# Mutating a nanobody against a YaeQ family protein

The target, a bacterial YaeQ family protein: MALTSTIHRFQIQLSDVDRGVYESLDLRVAQHPSESAQRMLARVLAYALRHEEGIDFGRGLSTVEEPALWVKDLRGEVTAWIDVGFPAATRLHRASKTGARVFVYVYAPKGAAPWIAEMAKATIHRKDEIEAWSLPSELLEPLETRLDRNVSWSVTVSDGRLYVQHGDETFEGTPERLAL

The starting nanobody, numbered sequentially rather than by an antibody scheme: QVQLVESGGGLVQAGGSLRLSCAVSGRTSSFKTMGWFRQAPGKEREFVATIKWISGTTLYADSVKGRFTISRDTAKNMVFLQMNSLKIEDTALYYCAVTRAQLGGFFADPELFDYWGQGTQVTVSS

This is the structural model for those sequences.
Amino acid sequence: MALTSTIHRFQIQLSDVDRGVYESLDLRVAQHPSESAQRMLARVLAYALRHEEGIDFGRGLSTVEEPALWVKDLRGEVTAWIDVGFPAATRLHRASKTGARVFVYVYAPKGAAPWIAEMAKATIHRKDEIEAWSLPSELLEPLETRLDRNVSWSVTVSDGRLYVQHGDETFEGTPERLAL
Amino acid sequence: QVQLVESGGGLVQAGGSLRLSCAVSGRTSSFKTMGWFRQAPGKEREFVATIKWISGTTLYADSVKGRFTISRDTAKNMVFLQMNSLKIEDTALYYCAVTRAQLGGFFADPELFDYWGQGTQVTVSS
Repeated sequence: MALTSTIHRFQIQLSDVDRGVYESLDLRVAQHPSESAQRMLARVLAYALRHEEGIDFGRGLSTVEEPALWVKDLRGEVTAWIDVGFPAATRLHRASKTGARVFVYVYAPKGAAPWIAEMAKATIHRKDEIEAWSLPSELLEPLETRLDRNVSWSVTVSDGRLYVQHGDETFEGTPERLAL
Repeated sequence: QVQLVESGGGLVQAGGSLRLSCAVSGRTSSFKTMGWFRQAPGKEREFVATIKWISGTTLYADSVKGRFTISRDTAKNMVFLQMNSLKIEDTALYYCAVTRAQLGGFFADPELFDYWGQGTQVTVSS
């Protein structure tokens, strides 16, 4: 069966001024043994940035056919597909064909240019409707350094800028839209 | 205050069926995952089944897969466990549990659940 995941608890006070979303989030997130800390953080930040009723994590790297996150309605239908990293064009094509909204959060900006070039030449269903965003390294790197099994953050989103307070420190950065 | 009340337990012959119910009251709008756990005398509390409140997505312990079905009624704030083809080994005190935490993936660890009922006894006889 799968290798044992490490469980991280994130307690997040979310204040997303741009969307009017104010929530206390208690997340118990499995980090697959082959998953980097930055990938796990990207999933957690995407959860906050796309928070709505019905949002949930996929089973991660042990179940590759599932997205990093998805939103499901009460009938269990997927209404949003949210991936992290550099998903293949065929994966985005299949996700978009389901009719779900499709989002991608990139956490490794050095790899973005080749991925964007691949996406630009690929045939992807409703490609113009896919939202791809780059998460800022100046936010992810200090959060990774302070990562623990139990993390408590205050997360504010205002004018597209993300502020994460960890204890007395605040880290910030703006996710940038990527043209596919 | 959150209350979970299980019902539907009892004595049943091996091969028989029972349906457990769990009524959840109190502040329920923020619950994320509900589940059933069981504990036989002298054993640790073990996972049986969970269901995601909004999506209805389920997870089962290998020992009950194909025989037990978890379901929920979001309008009535109820969770159910249909138990078919019962075995003597299914004898246990069955607990309903809920959590407000979003469990990234499906986790069967009892420590991830915040609220518990008092349990309903299921006894399977030969």

The structures and binding effects described here, however plausible, are computed predictions rather than measurements.

## K52R

Tighter or looser binding after K52R?

Prediction: Neither, really. In the binder's CDR2 loop, lysine and arginine both supply a positive charge, forming a salt bridge with target D56 and packing against it. Elsewhere, binder Q102 loses a hydrogen bond to the backbone of target I55. The starting sequence remains the working design.

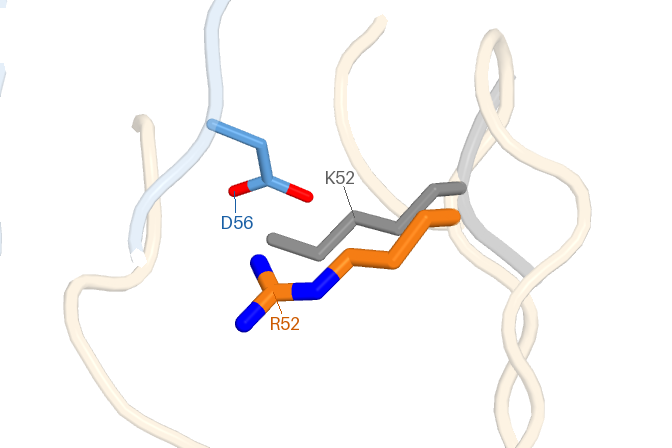
K52R beside target D56, with the old side chain in gray, the new one in orange and the target in blue. In every panel, a dashed line is a polar contact in that particular model; the description keeps to bonds found in a majority of the models.

## K52R and L112F

How do K52R and L112F together alter the way the binder recognises the target?

Prediction: Recognition improves. R52 behaves as before, and Q102 again loses its bond to target I55. In CDR3, F112 rests against target R28, as leucine did. Since K52R alone is neutral, the gain probably comes from L112F, whose flat ring may suit arginine better. Both mutations enter the working design.

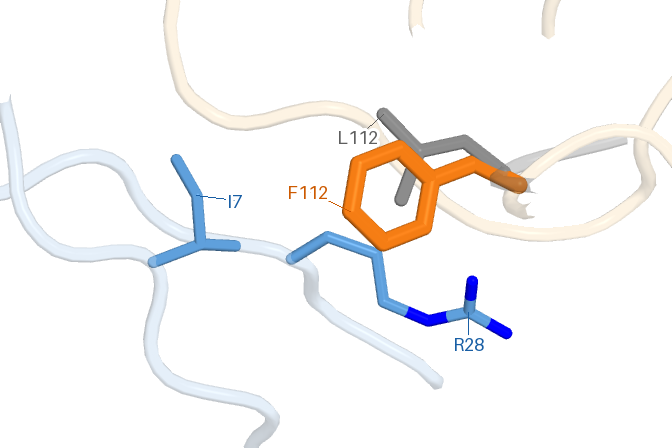
L112F with target I7 and R28.

## L103H and G105S

With L103H and G105S, does the binder become less sticky toward the target?

Prediction: Yes, much less sticky. In the working design's CDR3, L103 lies against target R28, while G105 just grazes target R28, A30 and F57. The variant has no reliable binding pose. Lost hydrophobic packing or reduced backbone freedom could be responsible, but the effects cannot be separated. Neither mutation is kept.

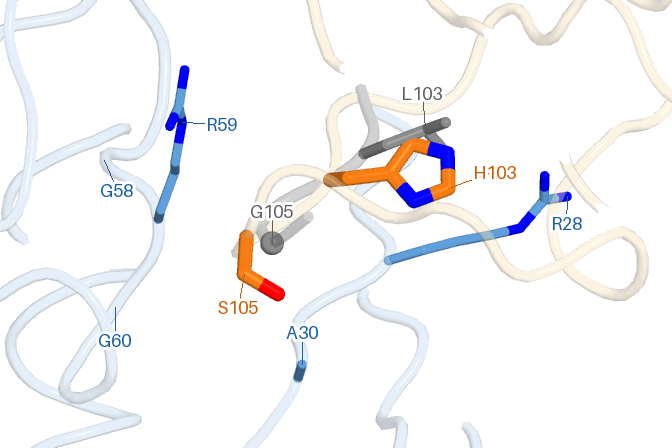
L103H and G105S with target R28, A30 and R59.

## G104S and G105R

Tighter or looser binding after G104S and G105R?

Prediction: Neither, really. Binder G104 makes backbone-to-backbone hydrogen bonds with target R28 and A30. Serine keeps the backbone pairing with R28, also bonds to the backbones of both residues, and packs against target V29 and F57. R105 hydrogen-bonds to target S5 and touches A30. The added contacts bring no net gain, and both glycines stay.

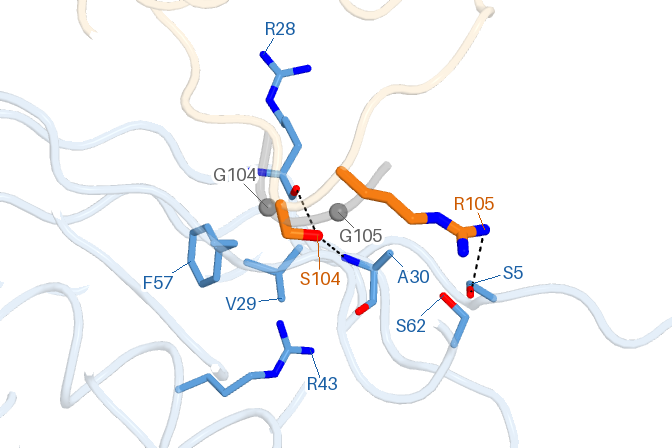
G104S and G105R with target S5, R28, V29, A30 and F57.

## F106V

How does F106V alter the way the binder recognises the target?

Prediction: Recognition is essentially unchanged. At this CDR3 position, valine packs against target R59 just as phenylalanine does, suggesting that the contact needs no aromatic ring. The working design keeps F106.

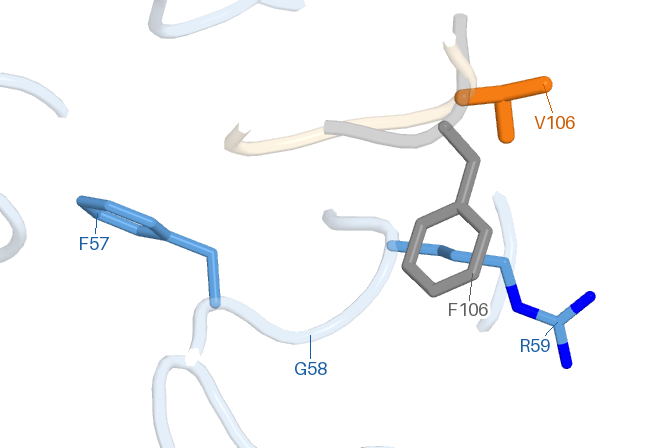
F106V with target F57, G58 and R59.

## A101H and F107Y

Does the A101H and F107Y variant become less sticky toward the target?

Prediction: Yes, far less sticky. Before mutation, A101 in CDR3 sits against target D26 and R28, and F107 against target I7, R28 and A30. Afterwards, no dependable pose emerges. Histidine may crowd the target strand, or tyrosine's hydroxyl may suit the nonpolar contacts poorly. Neither can be singled out, and both are dropped.

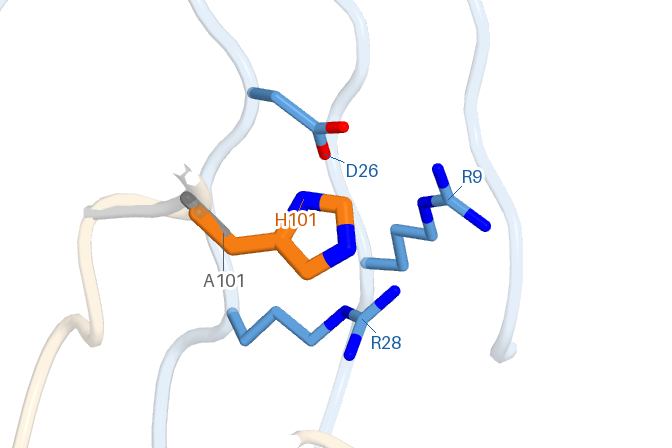
A101H with target R9, D26 and R28.

## I54S and F112I

Tighter or looser binding after I54S and F112I?

Prediction: Much looser. In CDR2, I54 packs against target E53, G54 and L74, whereas serine finds no lasting partner. I112 trades the ring's packing on target R28 for a hydrogen bond from its own backbone. Binder D114 gains a salt bridge with R28, apparently too little compensation. The pair is discarded.

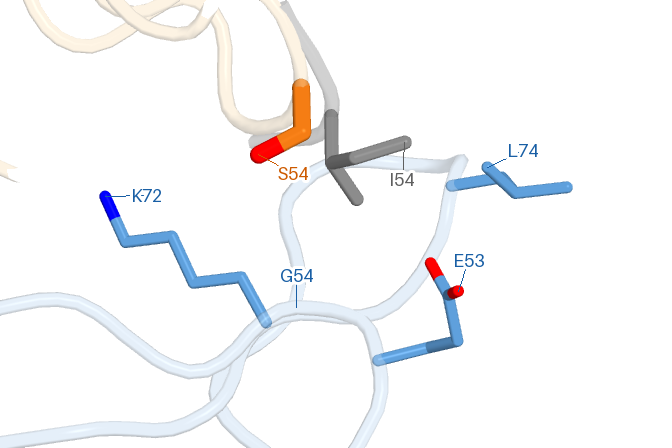
I54S with target E53, G54, K72 and L74.

## I54S

How does I54S alone alter recognition of the target?

Prediction: Recognition worsens. Serine again gives up the contacts with target E53, G54 and L74, probably because it is too short and polar to replace isoleucine. The decline is smaller than with the pair, suggesting that F112I carries its own cost. I54 stays.

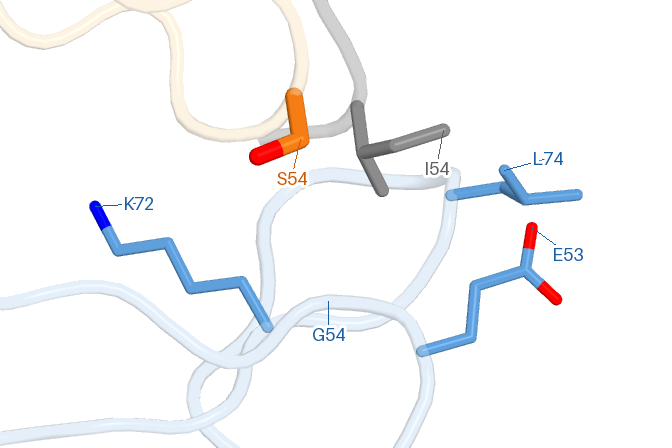
I54S on its own, with target E53, G54, K72 and L74.

## F106P

With F106P, does the binder become less sticky toward the target?

Prediction: No, it becomes stickier. Proline only brushes target R59, where phenylalanine packs against it, so contacts do not explain the gain. Proline restricts the backbone and may hold CDR3 in a shape suited to binding. F106P joins the working design.

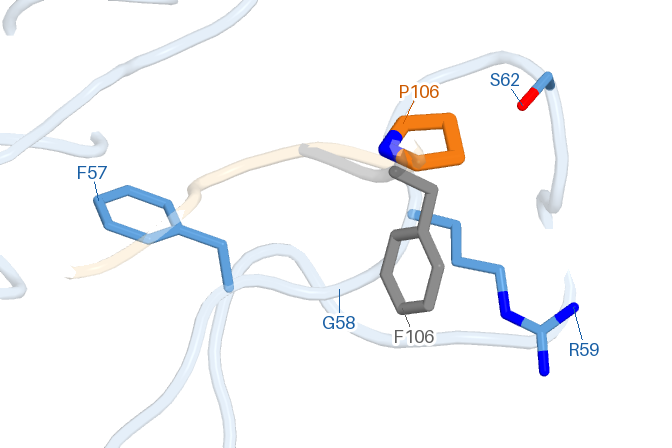
F106P with target F57, G58, R59 and S62.

## T57N

Tighter or looser binding after T57N?

Prediction: Tighter. In CDR2, threonine hydrogen-bonds to target K72. Asparagine, whose amide can both donate and accept, bonds to target D56 and K72 and packs against K72. Binder S55 also gains a hydrogen bond to D56, and the backbone of binder T58 gains one to target R59. This network seems to outweigh the lost packing of binder A101 on R28 and binder Q102 on D56. T57N is carried forward.

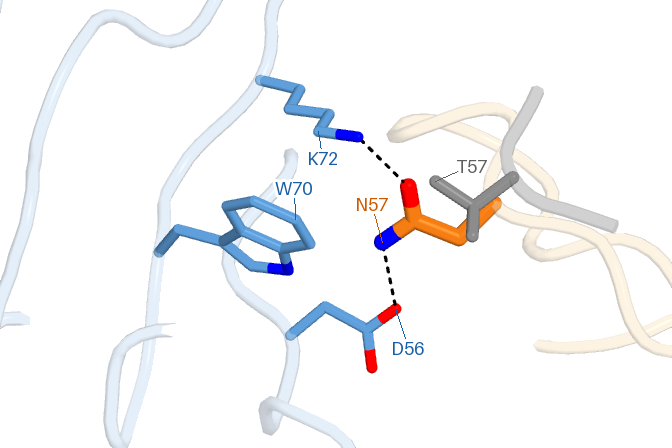
T57N with target D56, W70 and K72.

## L103W

How does L103W alter the way the binder recognises the target?

Prediction: Recognition worsens sharply. Tryptophan still lies against target R28, but its bulk appears to disturb its neighbour. Binder Q102 loses its packing on target L27 and F57, although it regains the bond to I55's backbone. Binder S55 also loses its bond to target D56. L103 stays.

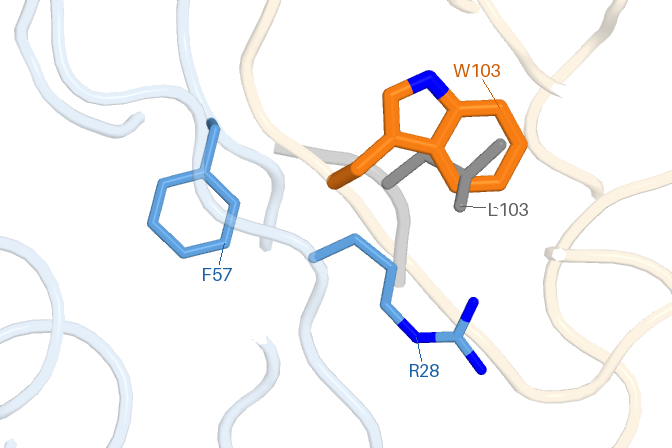
L103W with target R28 and F57.

## P106F

Does P106F make the binder less sticky toward the target?

Prediction: Yes, much less sticky. P106 now packs against target R59. Phenylalanine touches both R59 and G58, and binder A101 recovers its contact with target R28. More contact accompanies a poorer result, which fits the idea that proline contributes through loop shape. P106 is retained.

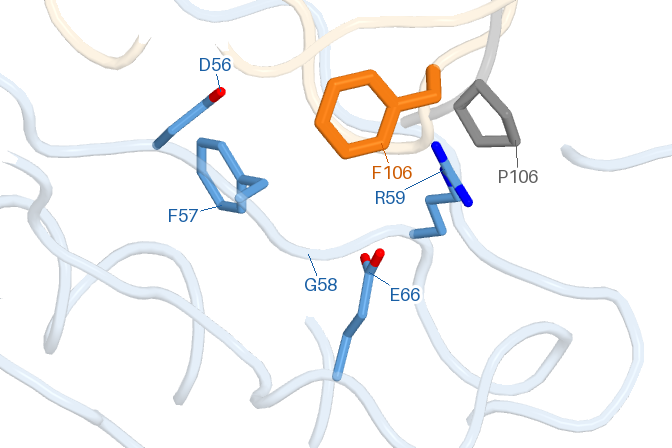
P106F with target F57, G58 and R59.

## P106L

Tighter or looser binding after P106L?

Prediction: Much looser. Leucine preserves the packing on target R59, and binder A101 again reaches target R28. A hydrophobic side chain seems unable to substitute for proline's backbone constraint. The working design is unchanged.

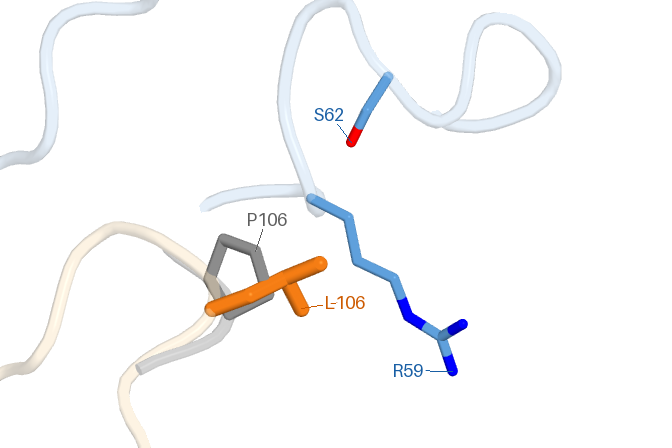
P106L with target R59 and S62.

## F107I

How does F107I alter the way the binder recognises the target?

Prediction: Recognition is about the same. Isoleucine keeps phenylalanine's contacts with target I7, R28 and A30 and adds V29, while binder A101 regains contact with R28. This patch appears to accept either aromatic or aliphatic packing. With no clear gain, F107 stays.

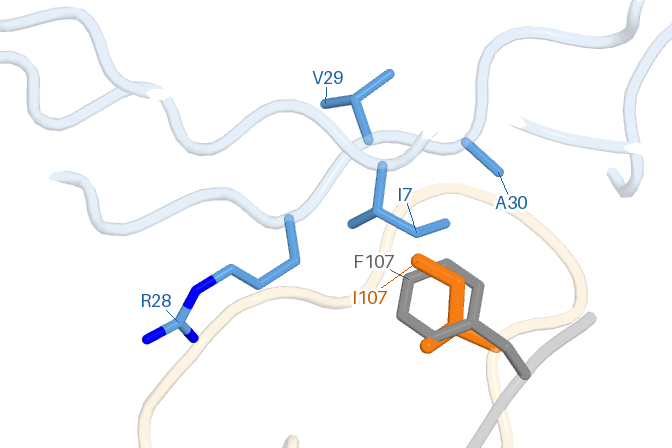
F107I with target I7, R28, V29 and A30.

## R52Y

With R52Y, does the binder become less sticky toward the target?

Prediction: Yes, far less sticky. Arginine packs against target D56 and forms a salt bridge that uncharged tyrosine cannot make. The variant has no trustworthy pose. Since lysine and arginine perform alike, positive charge probably matters here, though the ring's shape may also interfere. R52 is kept.

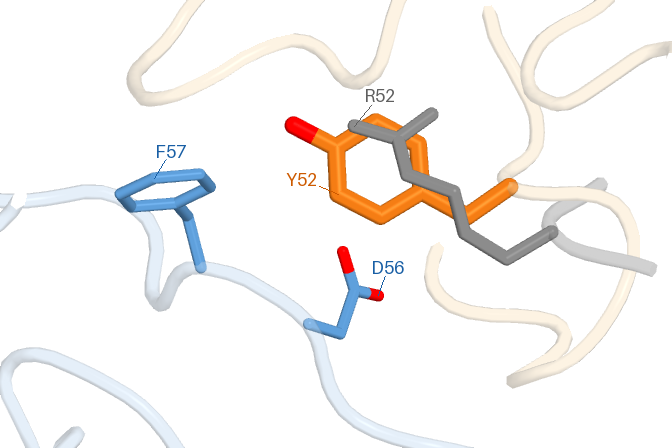
R52Y with target D56 and F57.

## The resulting design

The best design carries K52R, T57N, F106P and L112F. It is predicted to bind far better than the starting nanobody, with a confidently modelled interface.

Its sequence: QVQLVESGGGLVQAGGSLRLSCAVSGRTSSFKTMGWFRQAPGKEREFVATIRWISGNTLYADSVKGRFTISRDTAKNMVFLQMNSLKIEDTALYYCAVTRAQLGGPFADPEFFDYWGQGTQVTVSS

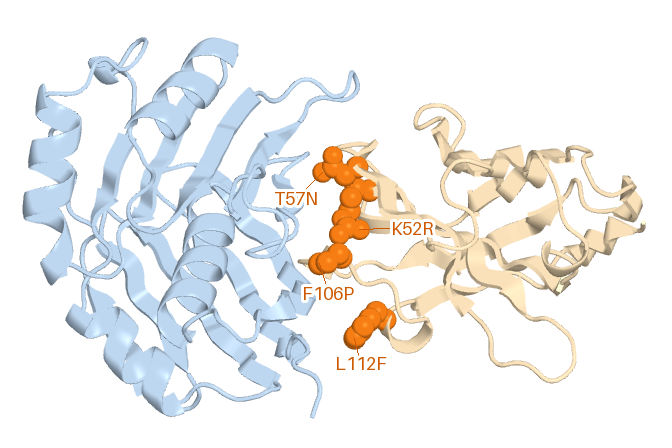
The final complex, with the target in pale blue, the binder in pale orange and the side chains that differ from the start as orange spheres.

## What this target wants from a binder

The predictions favor a CDR3 that pairs with the target strand running from D26 to A30. Binder Q102 makes backbone hydrogen bonds with D26 and R28, and binder G104 with R28 and A30. Q102, never mutated here, also packs against target L27, Y47 and F57 and hydrogen-bonds to Y47 and D56.

Around target R28, they favor nonpolar side chains on the binder: leucine at 103, phenylalanine or isoleucine at 107, and phenylalanine at 112. Beside target R59, proline is the preferred residue at 106, probably for the shape it gives the loop.

In CDR2, they favor a positive charge at 52 facing target D56, a hydrophobic isoleucine at 54 against target L74, and asparagine at 57 linking target D56 and K72, supported by binder S55.

The predictions argue against tyrosine at 52, serine at 54, tryptophan at 103, and replacing P106 with phenylalanine or leucine. The pairs L103H with G105S and A101H with F107Y are also disfavored, though the responsible mutations remain unresolved. Extra contacts alone are a poor guide, since several variants add them with no predicted benefit.